The target is a type II toxin-antitoxin system RelE/ParE family toxin from Treponema.

Target sequence: MEVEKKIHADFFKTEQNNEPVRDFLKALSPEDKKSVGADIMAVEMSWPIGYPMVRKLDTDLWEVRTGISDKRIGRIMFTVSGNTMILLDLFDNCVVE

Starting binder sequence: SIRELINEGRRLLNEAISEIPSASEEELESISSEIESLIEEAFEEAEEEGEEDEDLLFDLEWLQYRLEGFNKKMWKKIKKYNAQ

All structures and binding effects described here are computed, and none is measured.

Step 1. What does Y65F, in the binder's third helix, do to the starting design?

Prediction: A large loss. Y65 lies against the target's K33 and K34, whereas the F65 variant has no reliable bound structure. The swap removes only a hydroxyl, which may suit these charged neighbours, but the packing contacts alone do not explain so steep a fall. The starting design remains the parent, the best design so far.

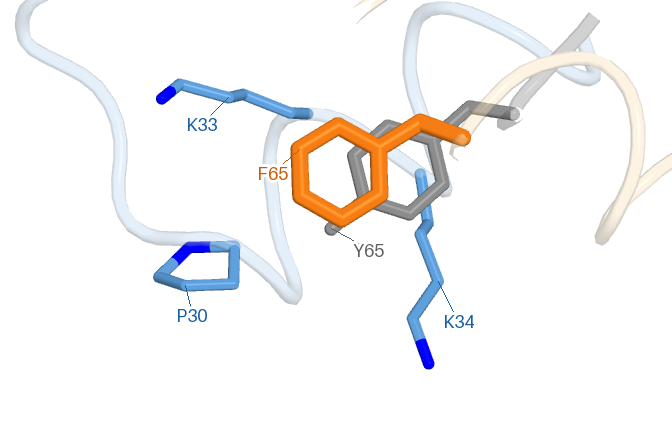
Y65F beside the target's P30, K33 and K34, with the old side chain in gray, the new one in orange and target residues in blue. The close-ups each come from a single predicted structure, whose polar contacts are dashed; the text follows the consensus of the predictions, so the two can differ.

Step 2. How does the binder fare with E54M/D59L, both in helix 3?

Prediction: It is expected to be a much weaker binder. E54 only grazes the target's K26, while D59 forms a salt bridge with the target's R22. Both swaps trade a negative charge for a hydrophobic group near basic residues, and the variant cannot be docked with confidence. This step cannot divide the blame, and neither swap is kept.

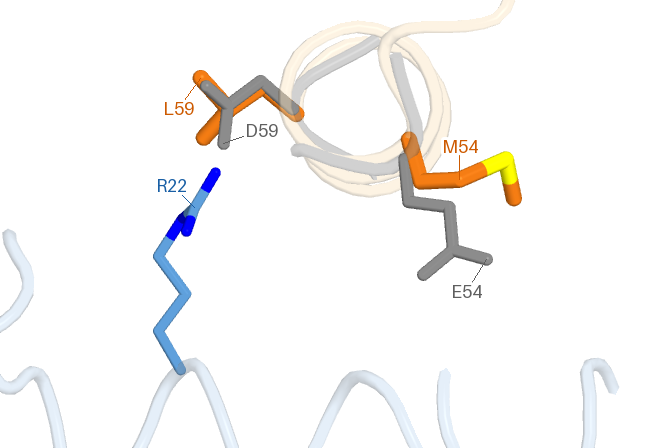
E54M/D59L near the target's R22, with the variant laid onto the parent's pose.

Step 3. What follows from F58W, a larger ring in helix 3?

Prediction: The effect is strongly negative. F58 nestles among the target's F11, R22, L25, K26 and K33. With tryptophan the binder's placement becomes uncertain, perhaps because the indole is too bulky for this space. F58 stays.

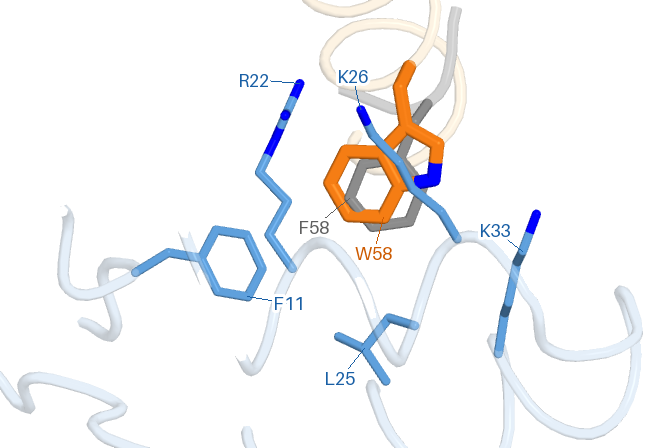
F58W among the target's F11, R22, L25, K26 and K33.

Step 4. What happens with S18V, in helix 1?

Prediction: This swap is predicted to strengthen binding. S18 hardly reaches the target's K6 and H8. V18 packs against the target's K5 and N83, and its backbone hydrogen-bonds to that of K6.

Nearby, the binder's E19 gains a salt bridge to the target's K5, and its P21 settles against V3 and K6. The binder's L13 and I17 lose contact with the target's M41 and M45, respectively. Valine's branched, nonpolar side chain seems to seat helix 1 against the target's N-terminal loop. This variant becomes the parent.

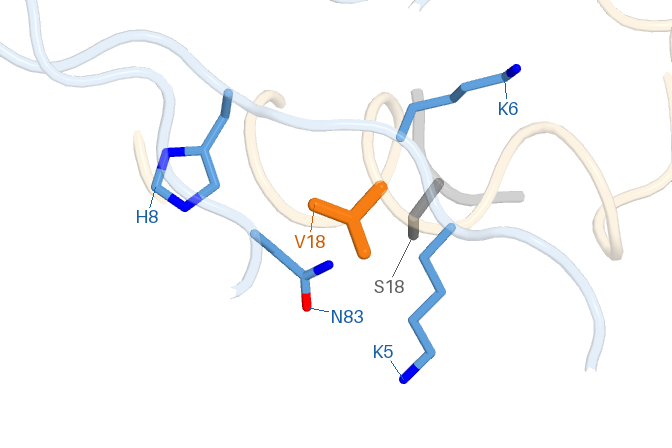
S18V with the target's K5, K6, H8 and N83.

Step 5. How does F58H/N82D, in helix 3, compare with the new parent?

Prediction: It is a far poorer predicted binder, with no dependable pose. Histidine puts a smaller, more polar ring where F58 meets the target's F11, L25 and their basic neighbours. N82 makes no lasting target contact, so F58H is the likelier cause, although the pairing leaves that unproven. Both swaps are dropped.

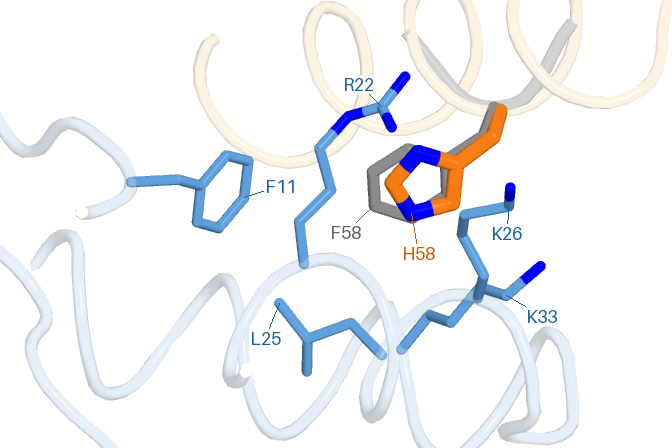
F58H among the target's F11, R22, L25, K26 and K33, with the variant laid onto the parent's pose.

Step 6. What does D59L do on its own?

Prediction: It weakens predicted binding sharply. Leucine cannot replace the salt bridge from D59 to the target's R22, and no convincing complex emerges. This swap could therefore account for the loss in step 2, though the parent has since changed. D59 is retained.

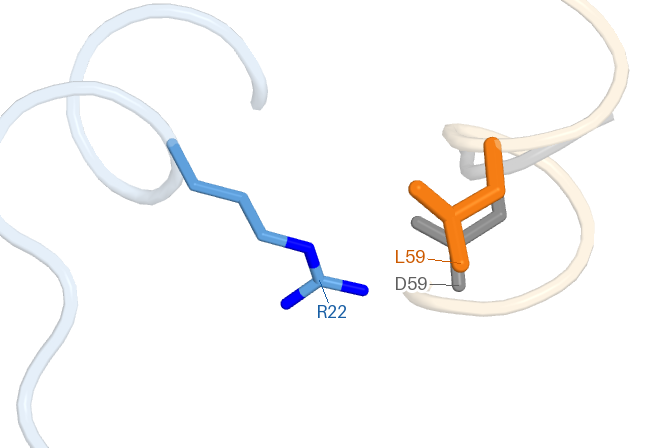
D59L beside the target's R22, with the variant laid onto the parent's pose.

Step 7. What is the effect of Y65P, within helix 3?

Prediction: Binding is expected to be much weaker. The ring that rests on the target's K33 and K34 is gone, and the bound arrangement is unresolved. Proline also lacks the backbone NH that a helix needs, so it may distort this one. With phenylalanine also faring badly here, the parent keeps its tyrosine.

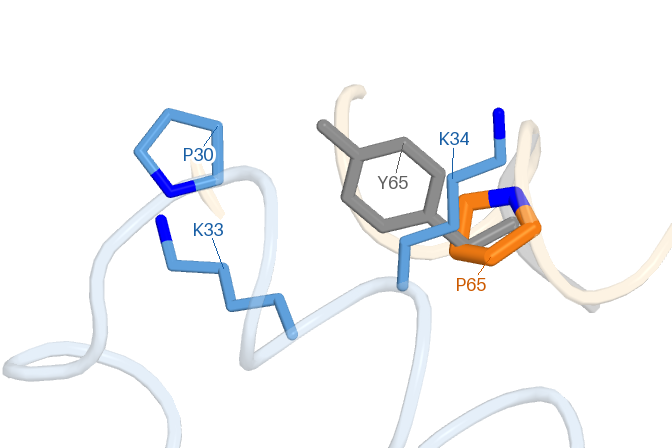
Y65P near the target's P30, K33 and K34.

Step 8. What comes of D55N, early in helix 3?

Prediction: A large loss. D55 forms salt bridges with the target's R22 and K26, and its backbone hydrogen-bonds to R22. Asparagine has nearly the same shape but is neutral, and the variant finds no trustworthy pose. This suggests that the charge itself matters, and D55 stays.

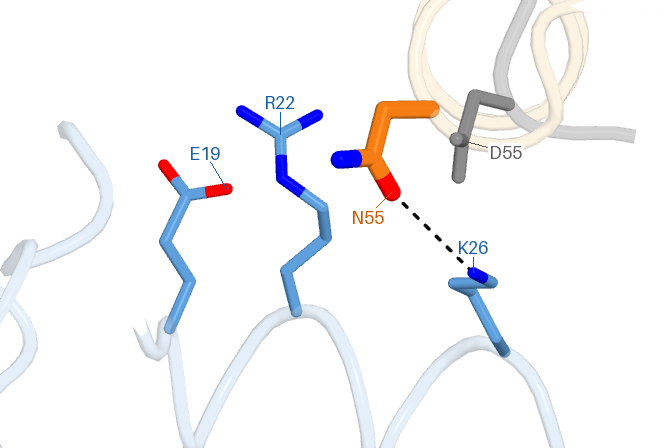
D55N with the target's E19, R22 and K26.

Step 9. How does D59Q compare with the parent?

Prediction: The effect is strongly negative. Glutamine can hydrogen-bond, but it cannot pair charges with the target's R22 as D59 does, and the complex is again poorly defined. Since both polar and hydrophobic neutral replacements fare badly, this position probably needs an acid. The parent is unchanged.

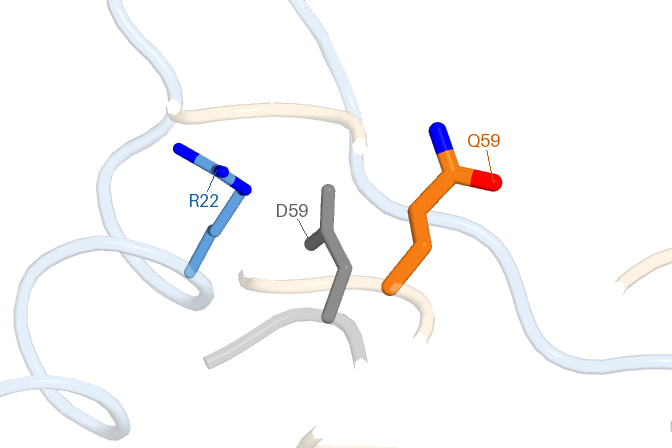
D59Q beside the target's R22.

Step 10. What does W62F/F70I do in helix 3?

Prediction: The pair is predicted to weaken binding greatly. W62 covers the target's F11, L25, G37 and I40, while F70 lies on its M41 and M45. Both replacements are hydrophobic but smaller, and may leave these surfaces underfilled. No reliable pose remains, and the share of each swap is unknown. Neither is carried forward.

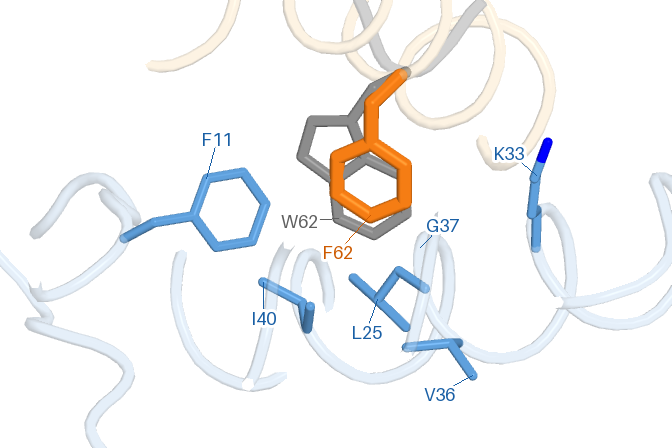
W62F with the target's F11, L25, K33, V36, G37 and I40.

Step 11. What happens with V18A, in helix 1?

Prediction: It is a poorer predicted binder. A18 only brushes the target's K6, without valine's backbone hydrogen bond or its packing on K5 and N83. The binder's E19 loses its salt bridge to K5, and P21 leaves K6. The binder's L13 and I17 regain the target's M41 and M45, largely reversing step 4. Alanine, like serine, seems too small to hold the loop, so V18 stays.

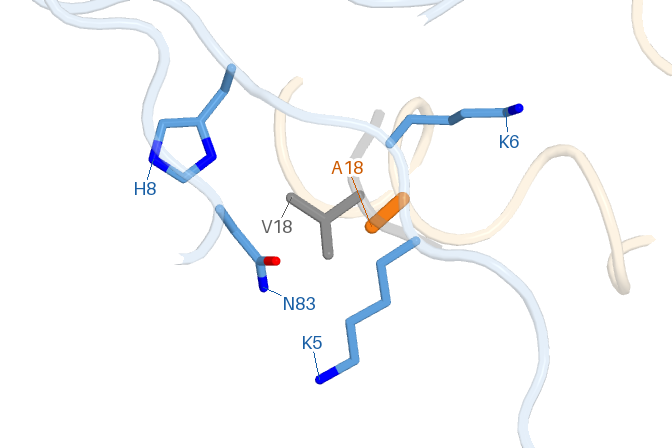
V18A with the target's K5, K6, H8 and N83.

Step 12. How does the binder respond to G69A, in helix 3?

Prediction: A gain. G69 makes only glancing contact with the target's M41 and M45, whereas the methyl of A69 packs on M41. Alanine also favors a helix more than glycine does, so both effects may contribute. The salt bridge from the binder's E68 to the target's K34 disappears, yet this variant becomes the parent.

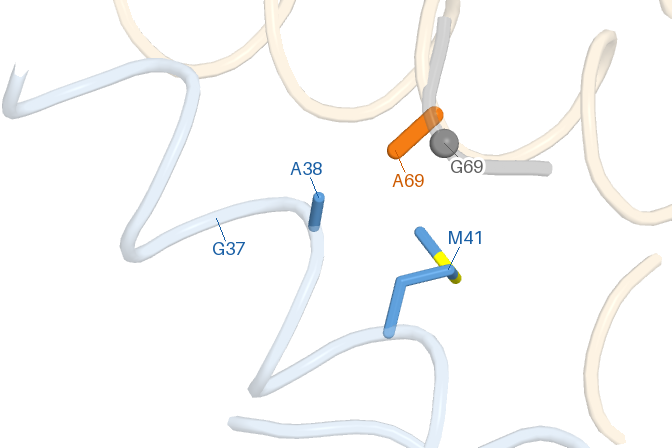
G69A beside the target's G37, A38 and M41.

Step 13. What results from P21N/K73I, in helices 1 and 3?

Prediction: The variant is expected to be a stronger binder. P21 packs on the target's V3 and K6, while N21 instead hydrogen-bonds to the backbone of the target's E4. K73 touches the target's M41, A42 and M45, and I73 keeps the methionine contacts without a charge. An amide suits exposed backbone and isoleucine suits a hydrophobic patch, but neither swap can be credited alone. Both enter the parent.

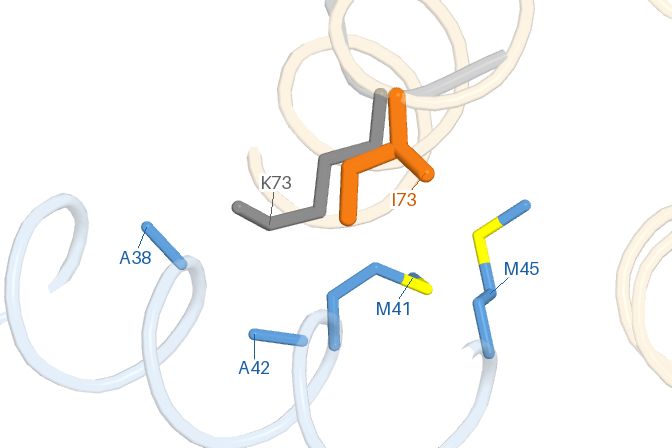
K73I with the target's A38, M41, A42 and M45.

Step 14. What does R66F do in helix 3?

Prediction: A large loss. R66 both packs on the target's M41 and forms a salt bridge with its E44. Phenylalanine might suit the methionine but offers the glutamate no opposite charge, which may be why the variant cannot be placed with confidence. R66 is retained.

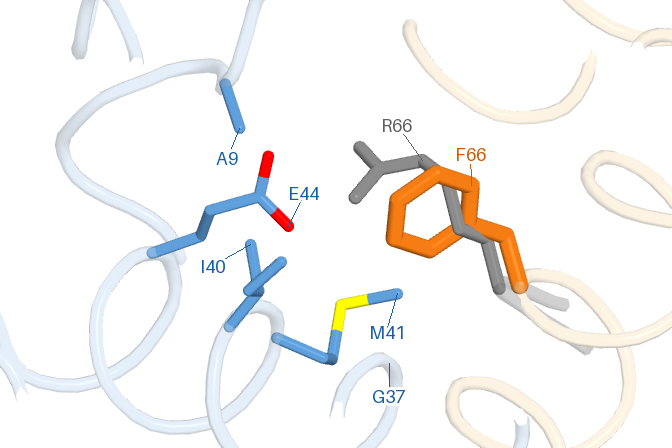
R66F with the target's A9, G37, I40, M41 and E44.

Step 15. What is the effect of S22A, in helix 1?

Prediction: Binding is essentially unchanged. Serine and alanine both rest against the target's V3, so the hydroxyl appears to add little. The parent keeps S22.

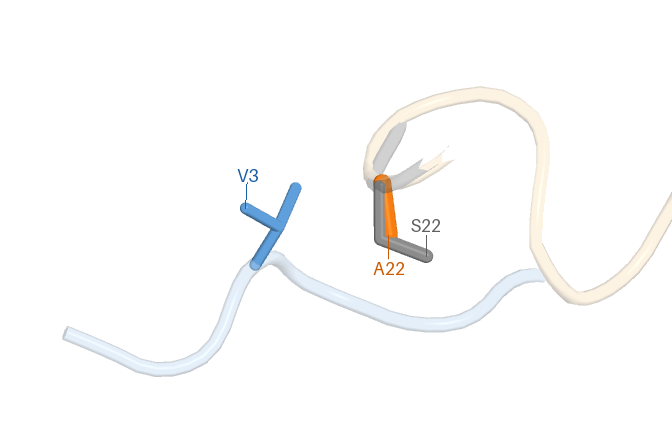
S22A beside the target's V3.

Step 16. How does I17V, in helix 1, compare with the parent?

Prediction: The effect is about neutral. I17 packs on the target's H8, M41 and E44, and the shorter valine keeps M41 and E44 but loses H8. Meanwhile the binder's V18 picks up the target's I7, and A69 picks up A38, which may offset that loss. I17 stays.

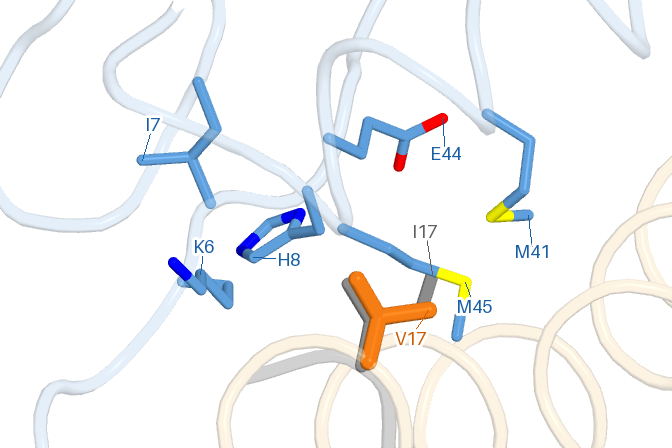
I17V with the target's K6, I7, H8, M41, E44 and M45.

The best design overall is the parent from step 13. It carries S18V/P21N/G69A/K73I and is a far better predicted binder than the starting design.

Final binder sequence: SIRELINEGRRLLNEAIVEINSASEEELESISSEIESLIEEAFEEAEEEGEEDEDLLFDLEWLQYRLEAFNKIMWKKIKKYNAQ

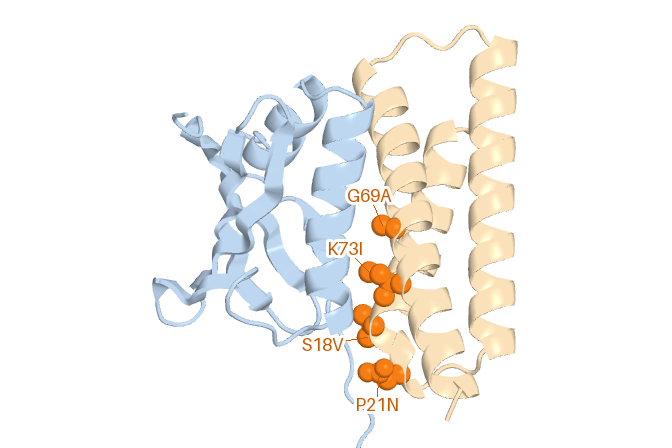
The whole final complex, with the target in pale blue, the binder in pale orange and the side chains that differ from the start as orange spheres.

For this target, the predictions favor a binder whose third helix combines close aromatic packing with matched charges. Binder positions 55 and 59 call for acids facing the target's R22, with 55 also reaching K26. Position 66 suits arginine, which spans the target's M41 and E44. Phenylalanine at 58 and tryptophan at 62 cover the patch around the target's F11 and L25, and tyrosine at 65 lies along K33 and K34.

Farther along, the predictions favor nonpolar side chains over the target's M41 and M45: alanine at binder position 69, with F70 and I73 beside it. In helix 1, they favor valine at 18 against the target's N-terminal loop, while N21 reaches that loop's backbone. The support for N21 and I73 applies only to the pair. Positions 17 and 22 tolerate the conservative swaps tried.

The predictions argue against removing the charge at binder position 55, 59 or 66, changing the ring at 58, replacing the tyrosine at 65, shrinking 62 and 70 together, or leaving a very small side chain at 18.